# Side-chain changes in a minibinder against an Acidobacteriota periplasmic protein

The binder covers a mostly helical surface of its target, a periplasmic protein from Acidobacteriota. Methionines, leucines and aromatic residues form nonpolar patches on this surface, interspersed with arginines and glutamines. The binder is a minibinder of 63 residues in three helices.

Target sequence: MFKHATLLTLLLVAALPLAAQRPGRGGHASQRGMGAPVFACLELTENQKIQMKSITEKHQATMEAKRKAAQEATQALHRASRTAATSEADLKALHDRASAARFELMQARRAMQQEHRAVLTADQLVKMEKYQAERQERMKNGAFGRGHRKGSRPGMGPGPR

Starting binder sequence: MSLIDRLFQLYIMYQLSGGSGEEFREEFEELFREIEEEIDEFSEEDREFFMRVRREIREDMNE

Folding the sequences together gives this model.
């Protein structure tokens, strides 16, 4: 069954040999390919990838259980908050239950994170933290620095439109 | 590097950051779109991994 679907897909792909027809752009595409930034600089070894996968699998059941519990507790709170008959005391109890479930999820995630970090060399860990800090700053500036009042050229001209 | 390898590494970086998803949102969604365009070419195991990561990331970011 999927062989026939794959064959049809290959026929469509065969109609698109555009990348092969325009090899002169390869040099510029190579430089743009570095837009895959952070984990390219870590260069995890094959042994490190195997260890990271093993750690993820080891924690998978616990993470899924804690995520489900937090989701269910949050949904129960939201349903109760939309029900006019729900008492303030019941809302508080459901809120506290959701908060506790989210805390347990955070603790489980932290435990897995510590194991993942232990796989990295010291140099890799420094690189990872540096790039994460830089990316976090870029996201904040991108989200808030969109103002058209850039210091150099405010576009405040009163254009009649 | 394969799309699944890229997803795995991005997921590990996300976990190493403590599950703070906002600075990773754009990268994950871009990679999800690339994987979705080729989803039928992946093994059952790779598709299951992708769907699990996608669900987790979207829940974390929309929670």
């Amino acid at each position: 069954m999927f062989k026939h679907a794959t064959l049809l897909t290959l026929l469509l792909v065969a109609a698109l040999p555009l990348a092969a027809q325009r090899p002169g752009r390869g040099g510029h595409a190579s430089q743009r390919g570095m837009g895959a930034p952070v984990f390219a600089c870590l260069e995890l070894t094959e042994n490190q990838k195997i260890q990271m996968k093993s750690i993820t699998e080891k924690h998978q059941a616990t993470m899924e259980a804690k995520r489900k519990a937090a989701q269910e507790a949050t949904q129960a709170l939201h349903r109760a908050s939309r029900t006019a008959a729900t008492s303030e005391a019941d809302l508080k109890a459901l809120h506290d239950r959701a908060s506790a479930a989210r805390f347990e999820l955070m603790q489980a995630r932290r435990a897995m994170q510590q194991e993942h970090r232990a796989v990295l060399t010291a140099d890799q860990l420094v690189k990872m933290e540096k790039y994460q800090a830089e990316r976090q700053e870029r996201m904040k500036n991108g989200a808030f620095g969109r103002g058209h009042r850039k210091g150099s050229r405010p576009g405040m001209g009163p254009g009649p439109r | 590097m394969s799309l699944i390898d890229r997803l795995f590494q991005l997921y590990i970086m996300y976990q190493l950051s403590g599950g703070s998803g906002e600075e990773f949102r754009e990268e994950f969604e871009e990679l999800f779109r690339e994987i979705e365009e080729e989803i039928d070419e992946f093994s059952e195991e790779d598709r299951e991994f992708f769907m699990r990561v996608r669900r987790e990331i979207r829940e974390d970011m929309n929670e």

In the starting design, helix 1 supplies mainly nonpolar contacts, with binder F8 and I12 against target M52, and binder M13 and L16 against target M128. On helix 2, binder E23 and E27 engage target R135. On helix 3, binder E56 and D60 form salt bridges with target R67 and R109, respectively.

All structures and effects on binding reported here are computed, not measured. Each trial changes the binder and is judged against the best design so far, from which it is made.

1. E63L is predicted to bind better than the starting design. The binder's terminal glutamate has no stable partner, whereas in a shifted pose the leucine rests on target A70 and Q71 and its backbone hydrogen-bonds to target R102. A nonpolar side chain probably helps to anchor the end of the chain. The change is carried forward.

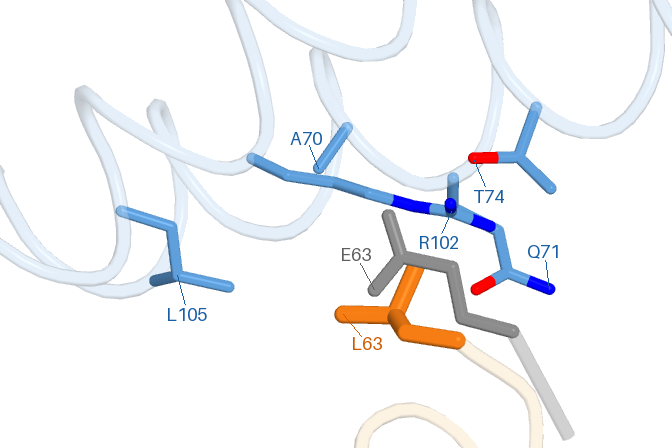
E63L beside target A70, Q71 and R102, with the old side chain in gray, the new one in orange and target residues in blue. Dashes in these pictures mark polar contacts in a single prediction; the text goes by what most predictions agree on, which may be fewer bonds.

2. With F42E, the design is predicted to bind worse. The loop phenylalanine lies against target P17, while the glutamate finds no lasting contact, plausibly because a charged group is a poor partner for a proline ring. The binder also moves, losing contacts between helix 1 and target T56, H116 and L120 while gaining others. Binder F42 stays.

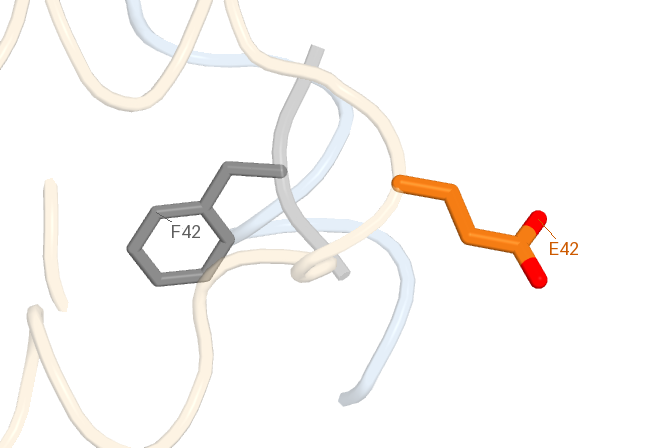
F42E, with the old binder laid onto the new pose and no target residue near enough to draw.

3. M13F leaves predicted binding about the same. Both side chains touch target M128 and Y131, and the ring also reaches target V38, Q132 and R135. The site appears to accept either nonpolar residue, and the wider contact brings no clear advantage, so the methionine remains.

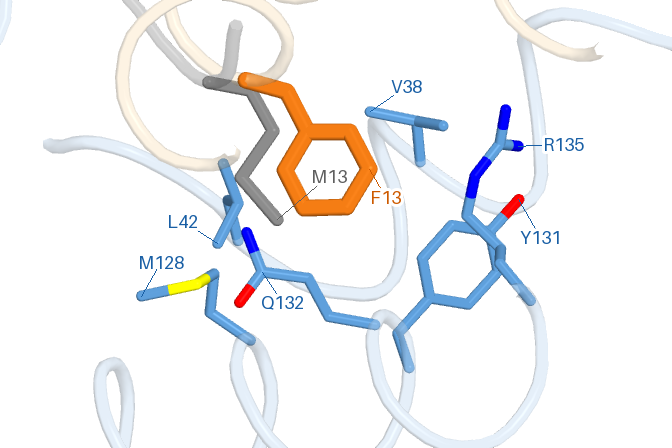
M13F among target V38, M128, Y131, Q132 and R135.

4. The E37A variant is predicted to bind about as well as the best design so far. Alanine gives up a salt bridge from helix 2 to target R25, while binder F8 regains target M52 and the backbone of binder L16 bonds to target Q132. Either the bridge matters little or these gains offset it. The change is not kept.

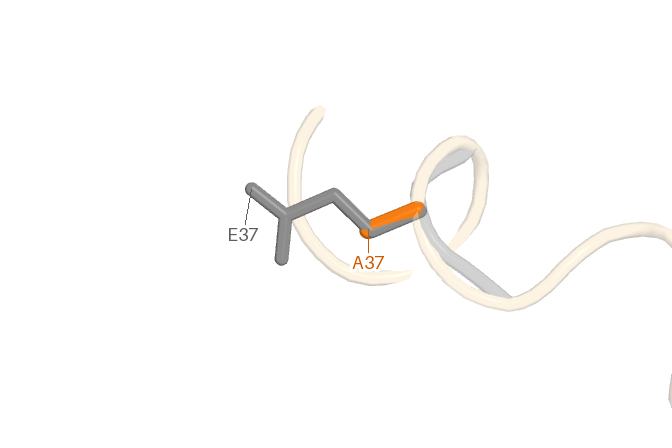
E37A, with the old binder superposed on the new pose and no target residue within drawing range.

5. F24L+E26G makes little difference to predicted binding and is set aside. Leucine lies against target R135 just as phenylalanine does, suggesting that this contact needs no aromatic ring. Binder E26 only grazes target A143, so glycine removes little from the interface.

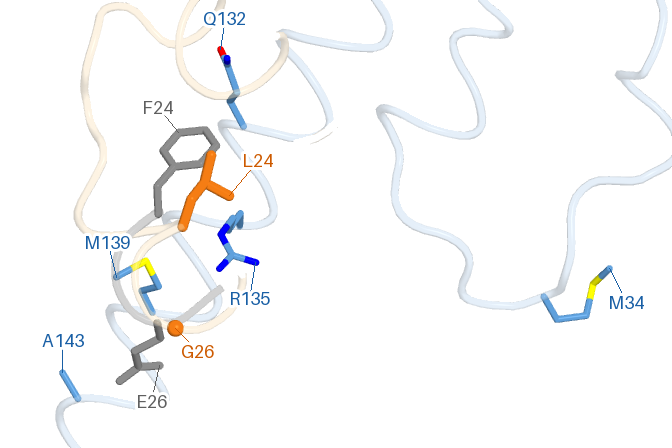
F24L+E26G near target R135, M139 and A143.

6. L10R+D46L is predicted to bind far worse. Both original residues are peripheral; the new arginine rests on target F39 and the new leucine brushes target A20. As the binder shifts, it gains contacts along helix 3 but loses packing against target T56, H116 and R135. Added net positive charge may suit this arginine-rich surface poorly, although neither change is tested alone. Both are discarded.

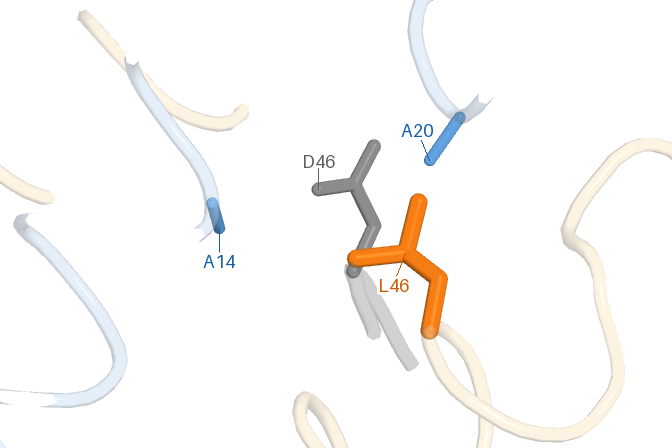
D46L near target A14 and A20, with the old binder laid onto the new pose.

7. With E59Q, the design is predicted to bind better. The glutamine on helix 3 preserves the contact with target R67 and adds a hydrogen bond to target Q71. An amide can donate as well as accept hydrogen bonds, which may make it the more suitable partner for another glutamine. E59Q joins E63L in the best design so far.

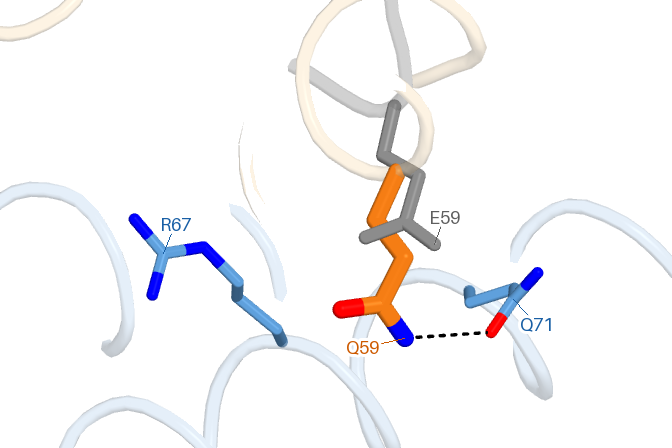
E59Q beside target R67 and Q71.

8. D60S yields a design that is predicted to bind far worse. The aspartate forms salt bridges with target R67 and R109, whereas serine holds no stable contact. Binder E23 also stops packing against target R135. The result suggests that a carboxylate between the arginines is a major anchor for helix 3, and binder D60 is retained.

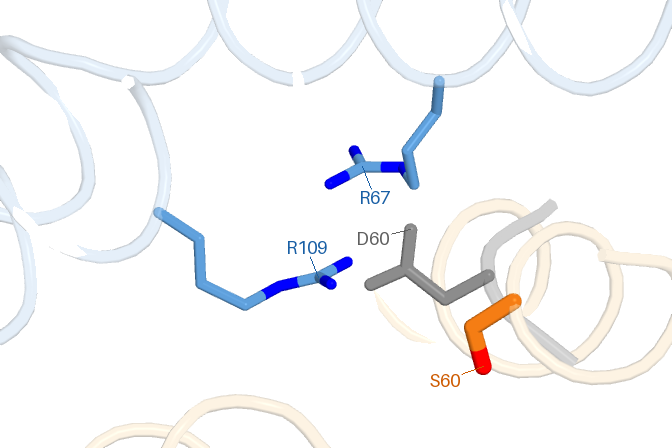
D60S with target R67 and R109.

9. The combination L10K+S17N+G18L is predicted to bind worse and is dropped. All three original residues touch the target only lightly. Afterwards, the backbone of binder N17 bonds to target Q132 and binder L18 meets target M128 and Q132, but binder K10 lies close to target R135. Repulsion between these positive charges, or the loss of a flexible loop glycine, may outweigh the new contacts.

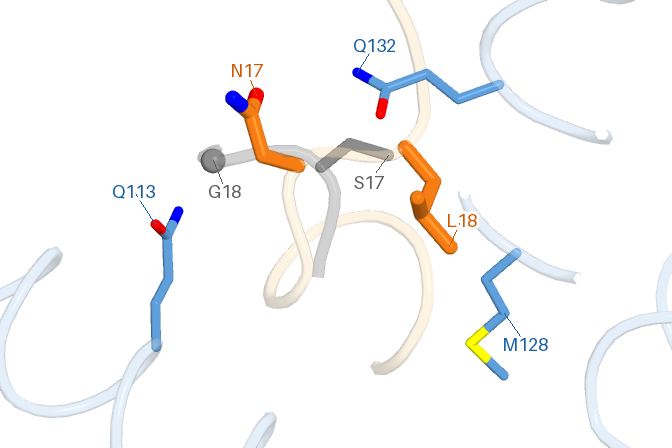
S17N+G18L near target Q113, M128 and Q132, with the old binder superposed on the new pose.

10. After L16V+R52P+E56K, the design is predicted to bind worse. Valine keeps the leucine's partners, including target H116, R117, L120 and M128. Proline, however, loses the contact with target Q60 and may distort helix 3, while lysine still touches target R67 but cannot form a salt bridge with it. The helix 3 changes seem the likelier causes, and none of the three is kept.

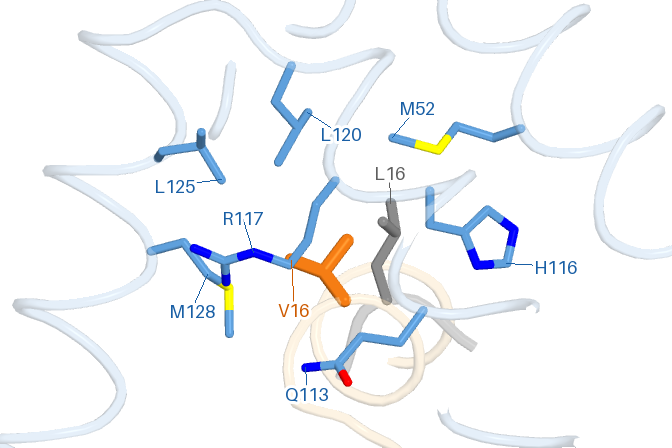
L16V among target Q113, H116, R117, L120 and M128.

11. M13F+G18E+D60K is predicted to bind far worse and is rejected. Binder position 13 still meets target M128 and Y131, and position 18 remains marginal. Lysine at position 60 abolishes the aspartate's salt bridges and brings a positive charge near target R109, while binder L63 leaves target A70 and Q71. Given trials 3 and 8, the charge reversal is the most probable cause.

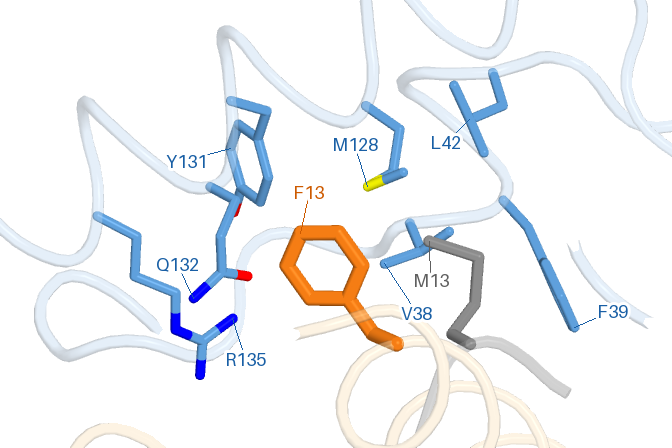
M13F with target V38, F39, L42, M128, Y131 and Q132.

12. The pair R52Q+M61L is predicted to bind far worse. Glutamine only skims target Q60, against which the longer arginine rests, and binder position 61 has no stable target contact in either form. Binder L63 again loses target A70 and Q71, hinting at a displaced helix 3, but the local contacts do not explain so large an effect. Neither change is adopted.

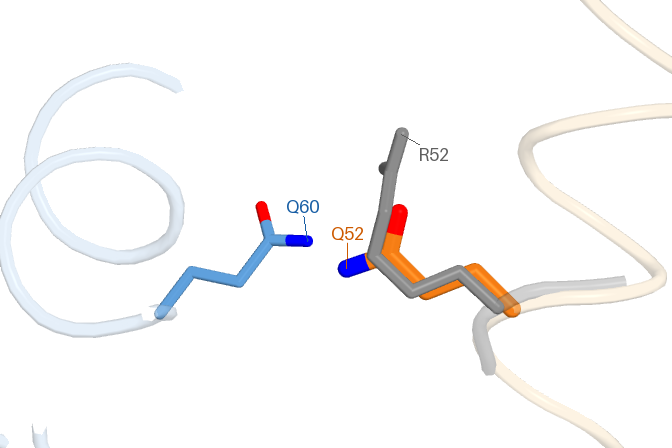
R52Q beside target Q60.

13. With Y11Q+M13F+S17T, the design is predicted to bind better. Glutamine largely withdraws from target T56, where the tyrosine lies, and binder Q15 gains hydrogen bonds to target T56 and H116. Phenylalanine exchanges target F39 and L42 for Q132 and R135, and threonine settles against target Q132, which serine only brushes. Since M13F alone is neutral in trial 3, the gain may come from the other changes or from the combination. All three are carried forward.

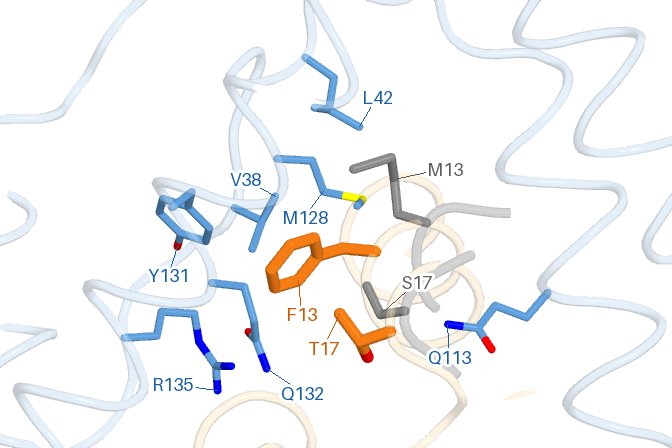
M13F+S17T among target M128, Y131, Q132 and R135.

14. R6K+F8L+F13M is predicted to bind worse. Lysine preserves the contact with target F39, but leucine keeps only target K49 and loses K53. Methionine trades target Q132 and R135 for V38 and L42, and binder E23 and E27 lose their polar bonds to target R135. Reduced coverage at position 8 and a looser hold on that arginine could both contribute. The changes are discarded.

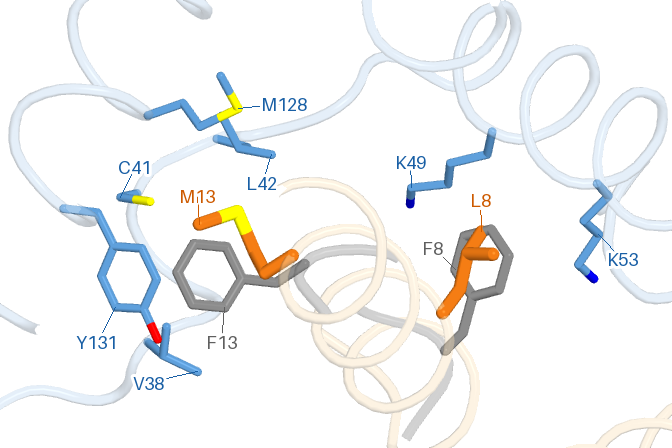
F8L+F13M with target V38, L42, K49, K53, M128 and Y131.

15. Predicted binding is essentially unchanged by E27F+E45S, which is not kept. Binder position 27 exchanges its salt bridge with target R135 for contact with target G35, and position 45 has no stable partner before or after. The bridge thus appears replaceable, perhaps because new nonpolar contacts compensate, such as that of binder L16 with target M52.

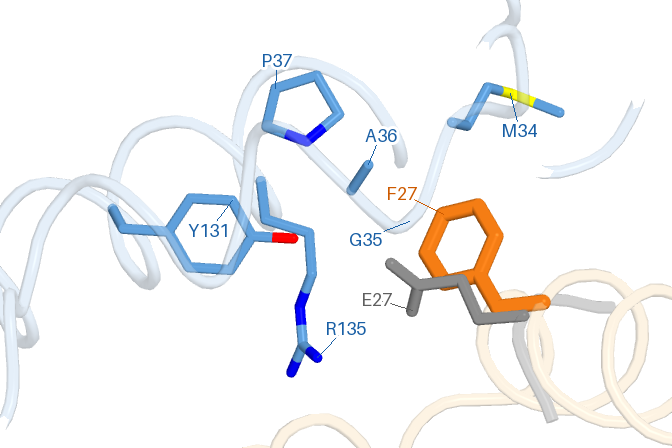
E27F near target G35, Y131 and R135.

16. The E23R variant is predicted to bind worse. Arginine maintains the backbone hydrogen bond to target R135 and the contact with target M139, but lacks the glutamate's hydrogen bonds to target Q132 and Q136. That loss, together with a positive charge near target R135, probably accounts for the decline. Binder E23 stays.

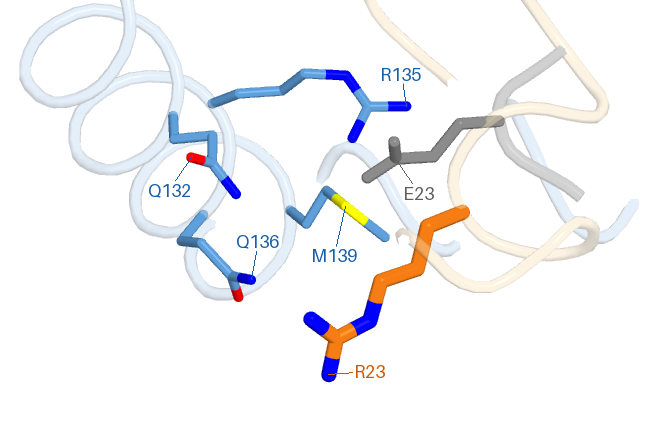
E23R beside target Q132, R135, Q136 and M139.

17. F13Y+E27M is predicted to bind about equally well and is not adopted. Tyrosine keeps target M128 and Y131 but meets V38 in place of Q132 and R135. Methionine lies along target R135 without the glutamate's salt bridge, which again suggests that binder position 27 need not be charged.

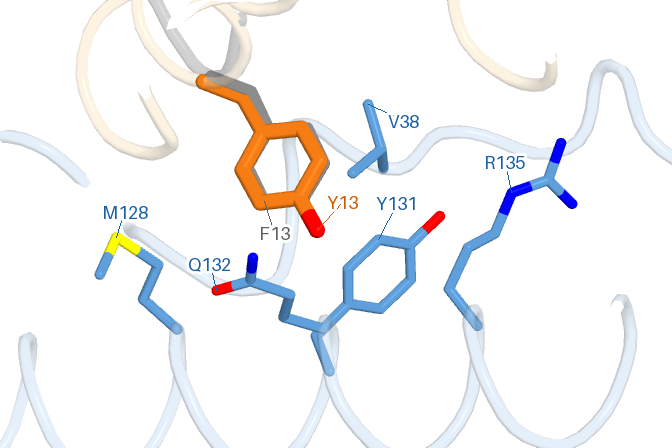
F13Y among target V38, M128, Y131, Q132 and R135.

18. With Q15F+G21A, the design is predicted to bind better. Phenylalanine gives up the glutamine's hydrogen bonds to target T56 and H116 but still lies against target M112 and H116, where a ring may bury more nonpolar surface. Neither residue at binder position 21 has a stable target contact, although alanine could steady helix 2. The two effects cannot be separated, and both changes are kept.

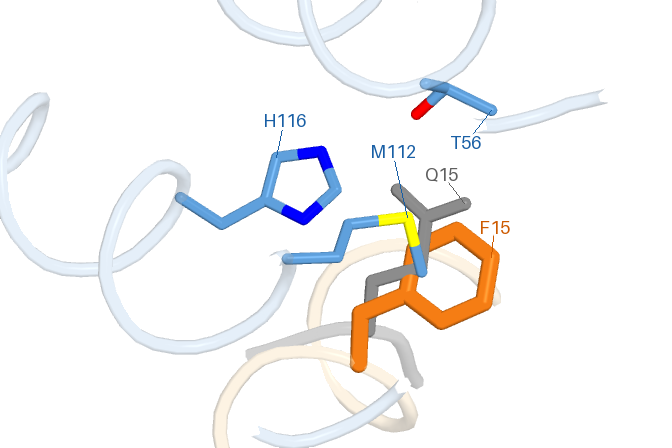
Q15F with target T56, M112 and H116.

The best design overall comes from trial 18 and carries Y11Q+M13F+Q15F+S17T+G21A+E59Q+E63L. It is predicted to bind far better than the starting design, and its interface is modelled with confidence.

Final binder sequence: MSLIDRLFQLQIFYFLTGGSAEEFREEFEELFREIEEEIDEFSEEDREFFMRVRREIRQDMNL

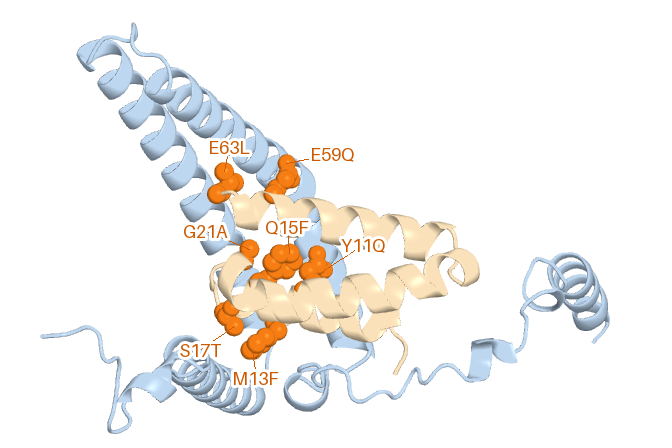
The final complex, with the target in pale blue, the binder in pale orange and side chains that differ from the start as orange spheres.

Because the pose shifts in every trial and many changes come in groups, the preferences of individual positions are inferences. On helix 1, the predictions favor a broad nonpolar face: binder F8 and I12 around target M52, binder F15 on target M112 and H116, and binder L16 against target L120 and M128. Binder position 13 accepts methionine or an aromatic residue beside target M128 and Y131. Binder Q11, T17, F15 and A21 are supported only in combination with other changes.

Elsewhere, the predictions favor acidic residues at particular sites among the target's arginines. The clearest is binder D60 near target R67 and R109, followed by binder E23 near target Q132 and R135. Binder E56 probably helps at target R67, whereas the salt bridges of binder E27 and E37 appear dispensable. At the end of the binder, the favored residues are a neutral amide at position 59, bonded to target Q71, and a leucine at position 63 over target A70 and Q71.

The predictions disfavor removing the carboxylate at binder position 60, reversing the charge at position 23 or placing a glutamate at position 42. Less directly, they argue against positive charge at binder positions 10 and 56 and against replacing binder R52.